# Tuning an antibody against a bacterial XRE-family HTH domain

The target is the helix-turn-helix domain of a bacterial XRE-family DNA-binding transcriptional regulator: MAEVFGKRVREVRHERGWTQEQLAFEAGVKRAYLSEVENGQRNVSLDVVEKLAKALGVGPEALVAE

The starting binder is an antibody Fv: VH: EVQLVESGGGLVQPGGSLRLSCAASGFTYSDRSTHWVRQAPGKGLEWVASIEKIVRQIYYADSVKGRFTISADTSKNTAYLQMNSLRAEDTAVYYCARYKVGEDDQPIQLGYWGQGTLVTVSS VL: DIQMTQSPSSLSASVGDRVTITCRASQSIGSNLAWYQQKPGKAPKLLIYSASNLYSGVPSRFSGSRSGTDFTLTISSLQPEDFATYYCQQNRSPPLTFGQGTKVEIK

Structure prediction before any mutation:
Amino acid sequence: MAEVFGKRVREVRHERGWTQEQLAFEAGVKRAYLSEVENGQRNVSLDVVEKLAKALGVGPEALVAE
Amino acid sequence: EVQLVESGGGLVQPGGSLRLSCAASGFTYSDRSTHWVRQAPGKGLEWVASIEKIVRQIYYADSVKGRFTISADTSKNTAYLQMNSLRAEDTAVYYCARYKVGEDDQPIQLGYWGQGTLVTVSS
Amino acid sequence: DIQMTQSPSSLSASVGDRVTITCRASQSIGSNLAWYQQKPGKAPKLLIYSASNLYSGVPSRFSGSRSGTDFTLTISSLQPEDFATYYCQQNRSPPLTFGQGTKVEIK
């Protein structure tokens, strides 16, 4: 779960051409925390899912869909 | 090595149609965005359209909305730009481009560009 | 939409000069700014990504910096092969707008 979500966030961020620093800034999270999320080292709350989705300009389903 | 090759340009009359292709080779990913950028003779670069395949989003410049359609065939690593109702002001070299994939947290902006294909819209 | 205002539109300089080109974004884009070099008849080539990172293979005389919404490309010692047109582009959000370009001519 955490690994699949983290990989998805990274893929969407890469498709937007953004660095981790930029996504972290837009989502209001620390870059180090985002790095851990992308590497599957953190289970994220729905609040964090919504922050990342909003920053990326997508619906939350884009980050959790397979 | 990694390559992007545009094709499909040519001479067409106003109101006509052309379909451009952007064939990608050497990439191990077929689910990345593709971007079309054009350059009219003697003019600057103008972004035209983008397709983001993972999140299924498509964007167009206002100058081409309703006339151009971007699409992609993931199985062929190819993106397309269908251009309808062409006008003289659409005359340009059309480039396709992709972000370079970083191994770290560093996606690199448009690091891959094709050679361009010329579209001429003239009576 | 985010407008990118690039200046100057052209300049002439001597080999060895320090050259500065600027782009200003109409709103905050963070570091989502790239610089490209284009020579006649060729596709653009990436020079600087994320405002200040030098792309691989690009000579170290090129550098980029940011101050708020103002972005600068600097060539510390202009060389004959730097004759080209330079463009900035933002990738914060579509439309992924380019600046108007700066043509650099060597005296």

Binder residues are marked HC (heavy chain) or LC (light chain), and unmarked residues belong to the target. Numbering runs sequentially along each chain.

The site spans two helices and their connecting loop. CDR-H2 meets the first helix around E15, CDR-H3 covers the loop from G17 to T19, and the light chain reaches Q22 and E26 on the second helix. All structures and binding effects here are computed predictions, not measurements. Each mutant is compared with the parent sequence, meaning the best design so far.

## HC E52M and LC N32A

Problem: What happens when two polar residues turn nonpolar in HC E52M and LC N32A?

Solution: The pair is predicted to improve binding and enters the parent sequence. HC M52 gives up a salt bridge to R16 but still rests against E15. LC A32 loses the side-chain hydrogen bond to Q22, while its backbone and that of LC I29 now bond to that residue. Alanine may let the loop settle closer, though either substitution could be responsible.

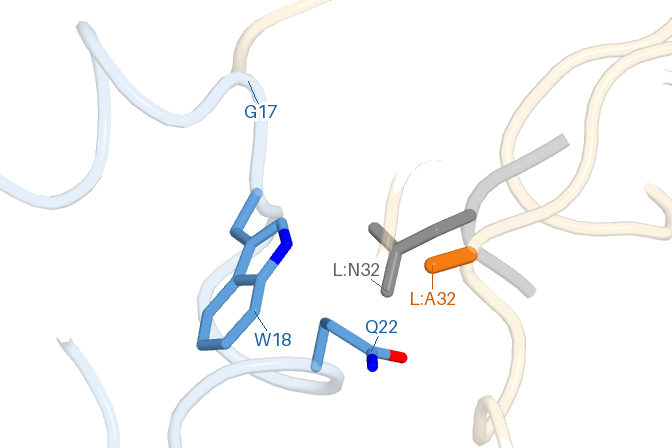
LC N32A beside G17, W18 and Q22, with the old side chain gray, the new one orange and target residues blue. Each close-up shows one of several predicted models, with close polar atoms joined by dashes; a bond that most other predictions lack is treated as absent in the text.

## HC I54L/Q106D

Problem: Does HC I54L/Q106D, which moves a branch and adds an acid, make a difference?

Solution: Predicted binding hardly changes, so the parent sequence stays. HC L54 keeps E11 and trades packing against E15 for R8 and V12. HC D106 forms a salt bridge with R13 and leans on T19, which glutamine only grazed. These new contacts bring no clear net benefit.

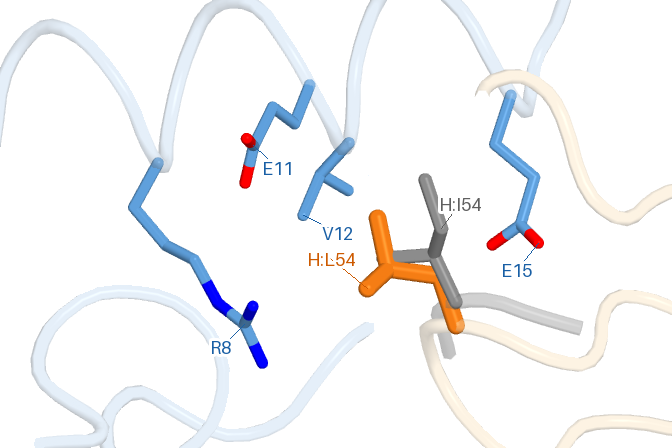
HC I54L among R8, E11, V12 and E15.

## HC K53V/Q106Y and LC R92K

Problem: How does HC K53V/Q106Y fare alongside LC R92K?

Solution: Binding is predicted to stay about level, and the mutant is set aside. HC V53 retains the bond to E15, which needs only its backbone, and HC Y106 rests on T19. LC K92 loses arginine's packing against E26 but preserves the salt bridge, suggesting that either positive side chain can serve.

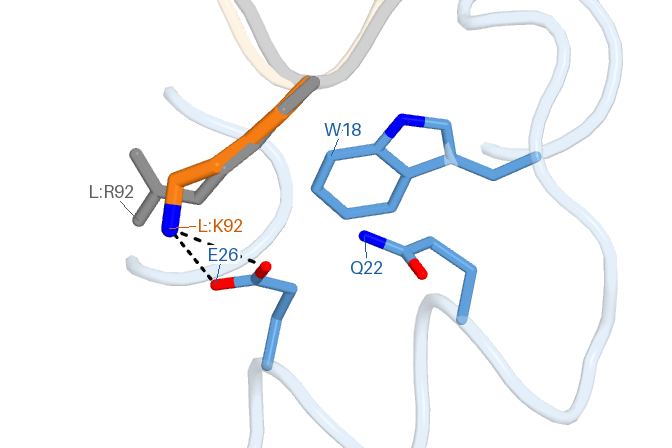
LC R92K near W18, Q22 and E26.

## HC I54H/Q109E and LC N91S

Problem: What follows from HC I54H/Q109E with LC N91S?

Solution: This mutant is predicted to impair binding and is dropped. The more polar HC H54 loses isoleucine's contact with E11, and the shorter LC S91 loses a hydrogen bond to the G17 backbone. Either loss could matter. HC E109, like the glutamine before it, only brushes G17.

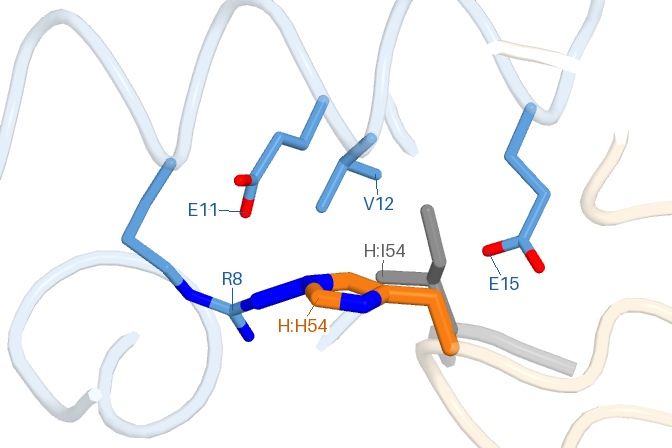
HC I54H with R8, E11, V12 and E15.

## HC S33K and LC R92T

Problem: What if HC S33K adds a positive charge while LC R92T removes one?

Solution: The combination is predicted to impair binding severely and is discarded. HC K33 engages E15 more closely than serine did, but LC T92 offers E26 only a hydrogen bond in place of packing and a salt bridge. HC Y99 also loses R16. The missing charge pair is a plausible contributor.

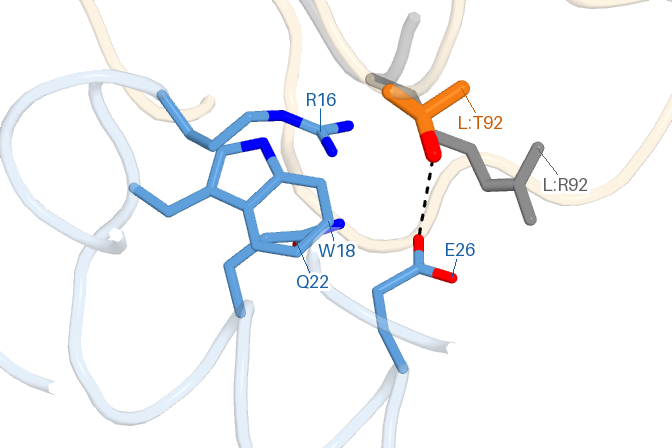
LC R92T beside R16, W18, Q22 and E26.

## LC G30L/R92Y

Problem: How do leucine and tyrosine sit in LC G30L/R92Y?

Solution: Together they are predicted to impair binding, so neither is kept. LC L30 lies against Q22 and F25, which glycine scarcely reached, but LC I29 loses its bond to Q22 and LC A32 its packing there. Neutral LC Y92 hydrogen-bonds to E26 and cannot supply the salt bridge.

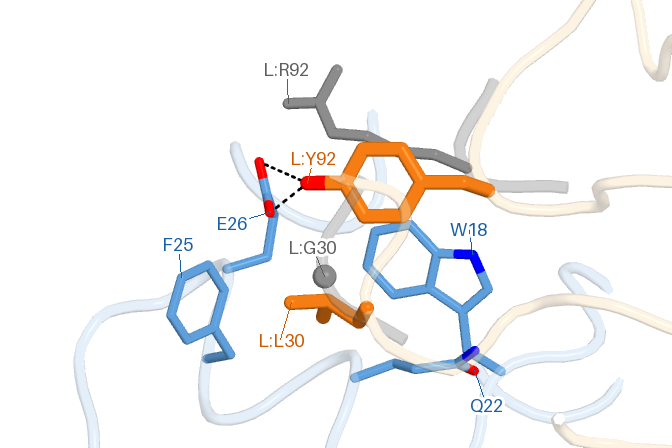
LC G30L/R92Y with W18, Q22, F25 and E26.

## HC R32E/I54V/V55F

Problem: What does HC R32E/I54V/V55F do across CDR-H1 and CDR-H2?

Solution: Predicted binding is impaired, and the parent sequence stands. HC E32 loses arginine's contact with E15, perhaps through charge repulsion. The smaller HC V54 no longer reaches E11. Bulky HC F55 leaves V12 and V58 for A62 and gives up its backbone bond to E15.

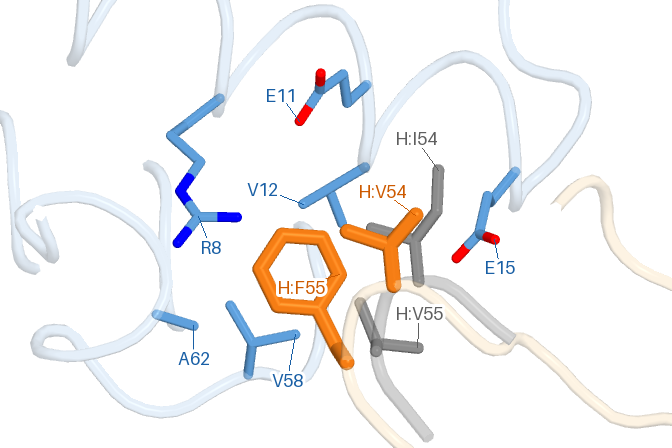
HC I54V/V55F among E11, V12, E15, V58 and A62.

## HC Q106G and LC R92N

Problem: What comes of shortening side chains with HC Q106G and LC R92N?

Solution: The change is predicted to impair binding and is not retained. HC G106 makes only glancing contact, as glutamine did. LC N92 keeps the backbone bond to R16 but reduces the E26 salt bridge to a hydrogen bond, again suggesting that charge matters here.

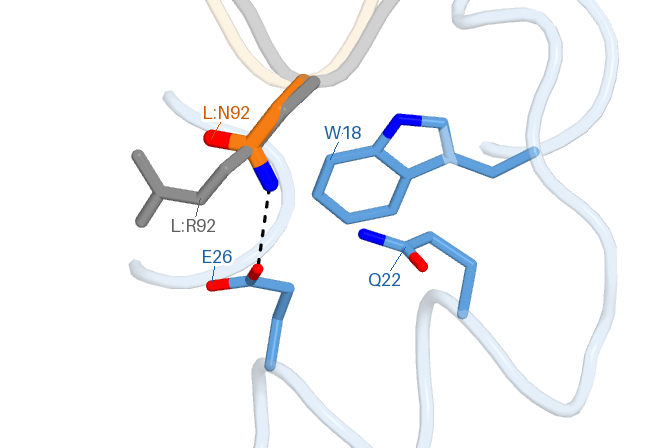
LC R92N near W18, Q22 and E26.

## HC P107Y and LC I29P/R92Y

Problem: How do the loops respond to HC P107Y with LC I29P/R92Y?

Solution: Impaired binding is predicted, and all three are dropped. HC P107 nestled against H14, G17, W18 and T19, whereas tyrosine merely skims T19. LC P29 loses the backbone bond to Q22, and LC Y92 the E26 salt bridge. HC D105 gains bonds to R13 and H14 but approaches the similarly charged E38.

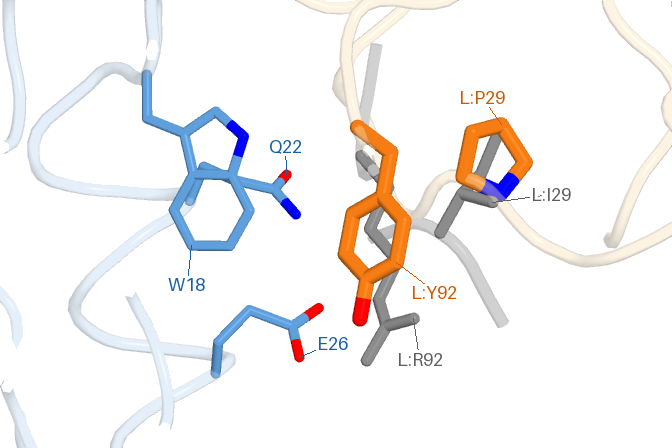
LC I29P/R92Y beside W18, Q22 and E26.

## HC R32K/I54L and LC N91H

Problem: Where does HC R32K/I54L with LC N91H lead?

Solution: This mutant is predicted to improve binding and becomes the parent sequence. HC L54 adds R8 and V12 to isoleucine's E11 and E15 contacts. HC K32 eases away from E15. LC H91 loses the bond to the G17 backbone, while HC Q109 gains one. Broader packing may help, but leucine also appeared in a mutant with no net change, so it cannot take sole credit.

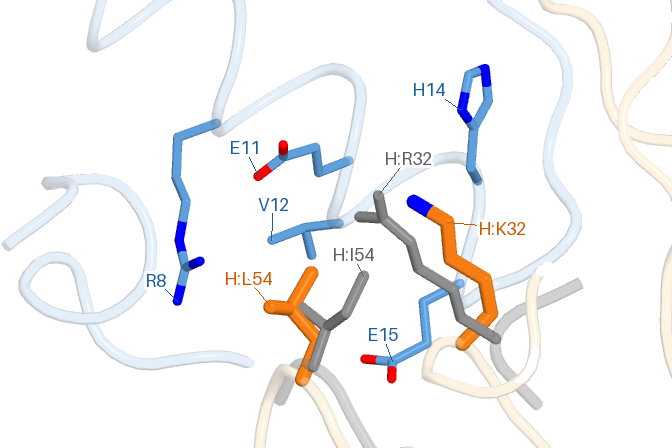
HC R32K/I54L with R8, E11, V12, H14 and E15.

## HC M52L/Q57I and LC A32L

Problem: What do the branched hydrophobic residues of HC M52L/Q57I and LC A32L bring?

Solution: Predicted binding is essentially unchanged, and none is adopted. HC L52 meets E15 as methionine did, while HC I57 cannot keep the hydrogen bond to G57. LC A32L adds W18 packing, possibly offset by lost backbone bonds from LC I29 and LC S31 to Q22.

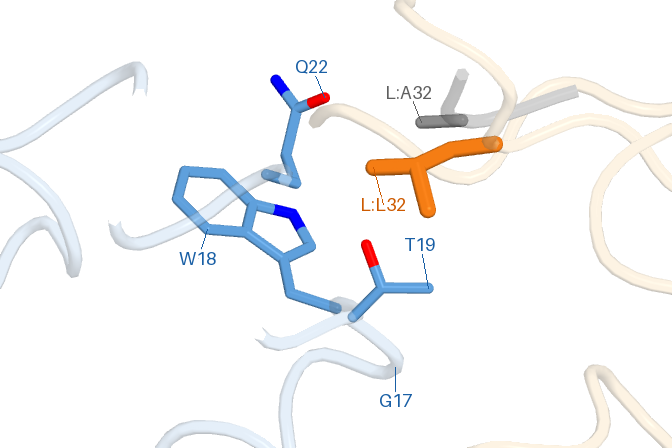
LC A32L near G17, W18, T19 and Q22.

## HC L54G/V101Y

Problem: What if HC L54G/V101Y removes one side chain and enlarges another?

Solution: The pair is predicted to impair binding greatly and is rejected. HC G54 makes backbone bonds but loses all of leucine's packing along the first helix, a likely cause. HC Q57 also releases G57. HC Y101 keeps valine's H14 contact and adds a hydrogen bond there, without rescuing the mutant.

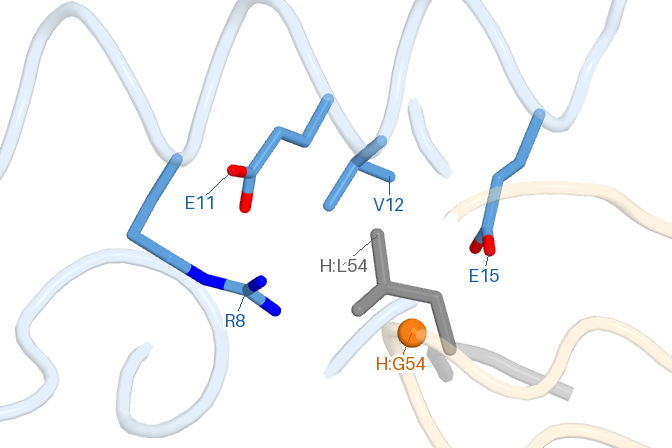
HC L54G beside R8, E11, V12 and E15.

## LC S28R/S50F

Problem: How does replacing two serines in LC S28R/S50F play out?

Solution: It is predicted to impair binding, so both serines stay. Where they made only faint contact, LC R28 meets F25 and LC F50 covers G17, W18, T19 and Q22. However, hydrogen bonds from HC Q109 to G17 and LC R92 to W18 disappear. The ring may crowd the target's loop.

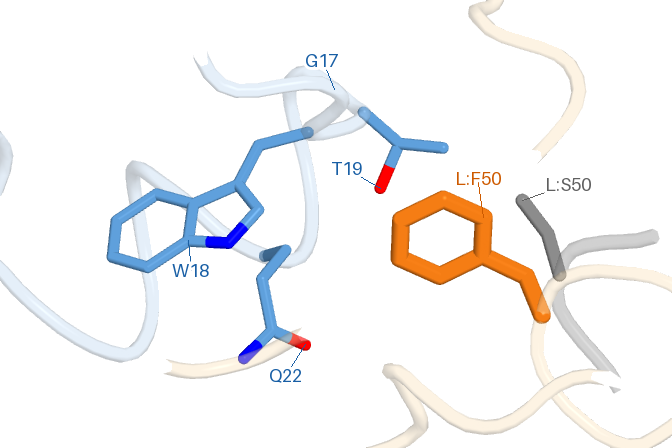
LC S50F with G17, W18, T19 and Q22.

## HC P107Y and LC S93L

Problem: What happens when HC P107Y is paired with LC S93L?

Solution: Predicted binding suffers, and the parent sequence is kept. Tyrosine again forfeits proline's fit against G17, W18 and T19, and neighboring HC Q106 loses R13, T19 and Q20. LC L93 only grazes R16, as serine did, making the loss of proline the likelier cause.

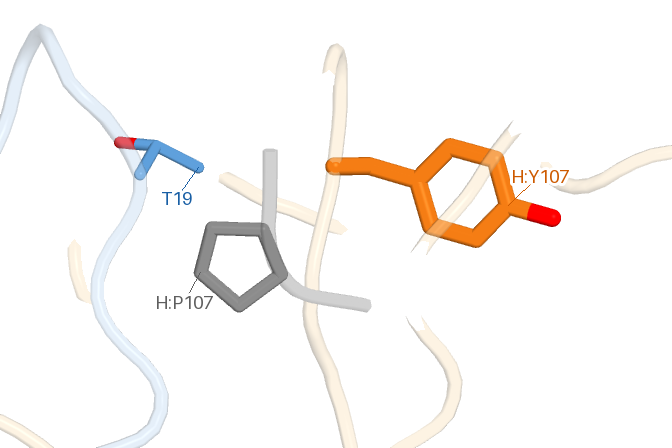
HC P107Y near T19, with the old binder overlaid on the new pose.

## HC Q57A/D105W

Problem: Does HC Q57A/D105W shift the balance?

Solution: Little change in binding is predicted, and the mutant is not carried forward. HC W105 spreads over R10, E11 and H14, where aspartate held H14. Meanwhile HC A57 loses G57, HC L54 loses R8 and HC V55 loses V12. Gains and losses may cancel.

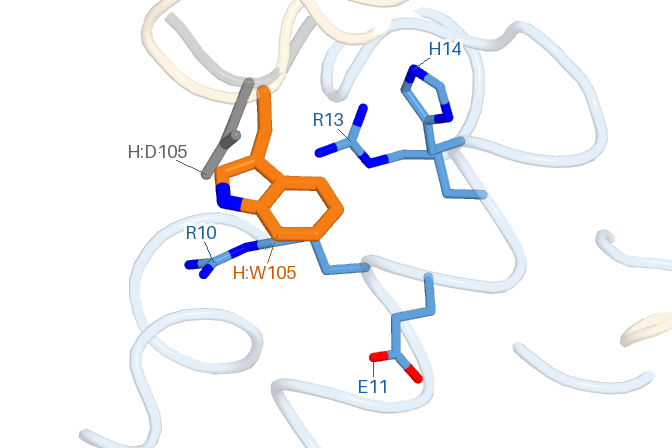
HC D105W among R10, E11, R13 and H14.

## HC V101I/I108R and LC G30N

Problem: What results from HC V101I/I108R with LC G30N?

Solution: Binding is predicted to improve, and all three join the parent sequence. Where glycine only brushed Q22, LC N30 hydrogen-bonds to E21 and Q22 and lies against Q22 and F25. An amide, both donor and acceptor, suits this partly polar patch. HC I101 keeps H14, and HC I108R makes no lasting contact before or after. Asparagine is thus a plausible contributor, though untested alone.

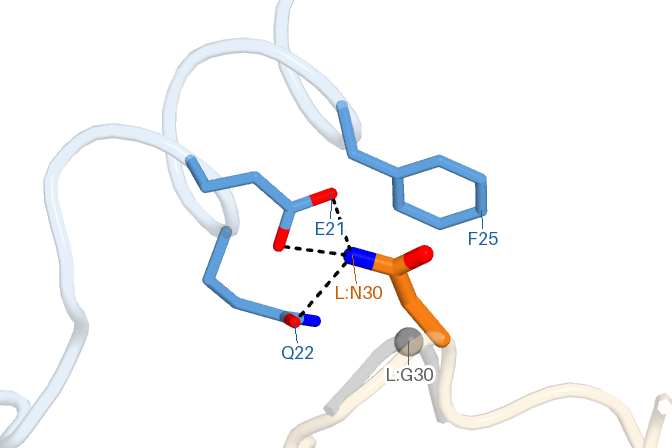
LC G30N beside E21, Q22 and F25.

## HC K53I/Y99H

Problem: How does the interface take HC K53I/Y99H?

Solution: The pair is predicted to improve binding and is kept. HC I53 preserves the backbone bond to E15, and the smaller HC H99 retains G17 but leaves R16. HC L54 gains packing against E15, yet other contacts fade and acidic HC D31 moves near E15. The contacts do not readily explain this gain.

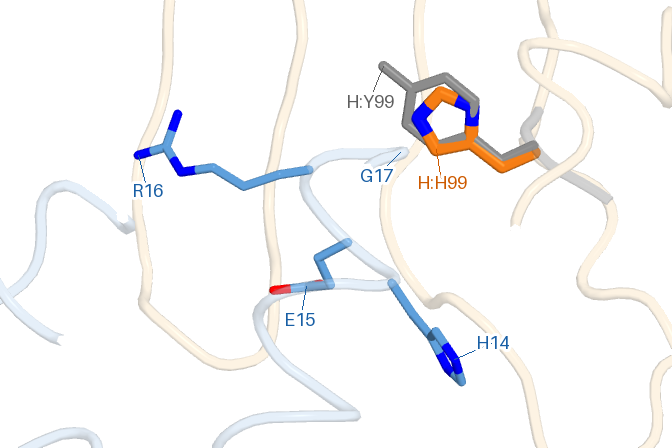
HC Y99H with H14, E15, R16 and G17.

## The final design

The best design carries HC R32K/E52M/K53I/I54L/Y99H/V101I/I108R and LC G30N/N32A/N91H. Together these are predicted to improve binding greatly over the start, with a confidently modelled interface.

Its sequence is: VH: EVQLVESGGGLVQPGGSLRLSCAASGFTYSDKSTHWVRQAPGKGLEWVASIMILVRQIYYADSVKGRFTISADTSKNTAYLQMNSLRAEDTAVYYCARHKIGEDDQPRQLGYWGQGTLVTVSS VL: DIQMTQSPSSLSASVGDRVTITCRASQSINSALAWYQQKPGKAPKLLIYSASNLYSGVPSRFSGSRSGTDFTLTISSLQPEDFATYYCQQHRSPPLTFGQGTKVEIK

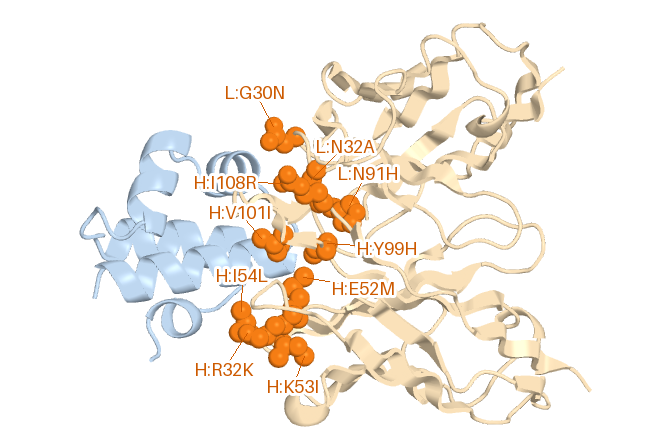
The final complex, with the target pale blue, the binder pale orange and side chains that differ from the start as orange spheres.

## What this target wants from a binder

Substitutions always came in groups, so preferences at single positions are inferences.

Along the first helix, the predictions favor a sizeable aliphatic residue, HC L54 or HC I54, against E11 and E15. Compact HC V55 sits on V12 and V58, while the CDR-H2 backbone bonds to E15. Over the G17 to T19 loop, they favor HC P107 and intact hydrogen bonds to G17 and W18. On the second helix, they favor polar LC N30 and small LC A32 around Q22, with a positive charge, LC R92 or LC K92, facing E26.

The predictions argue against neutralizing LC R92, replacing HC L54 with a smaller or polar residue, and introducing the rings of HC V55F, HC P107Y or LC S50F. Extra packing tended to bring no predicted benefit when it displaced existing hydrogen bonds.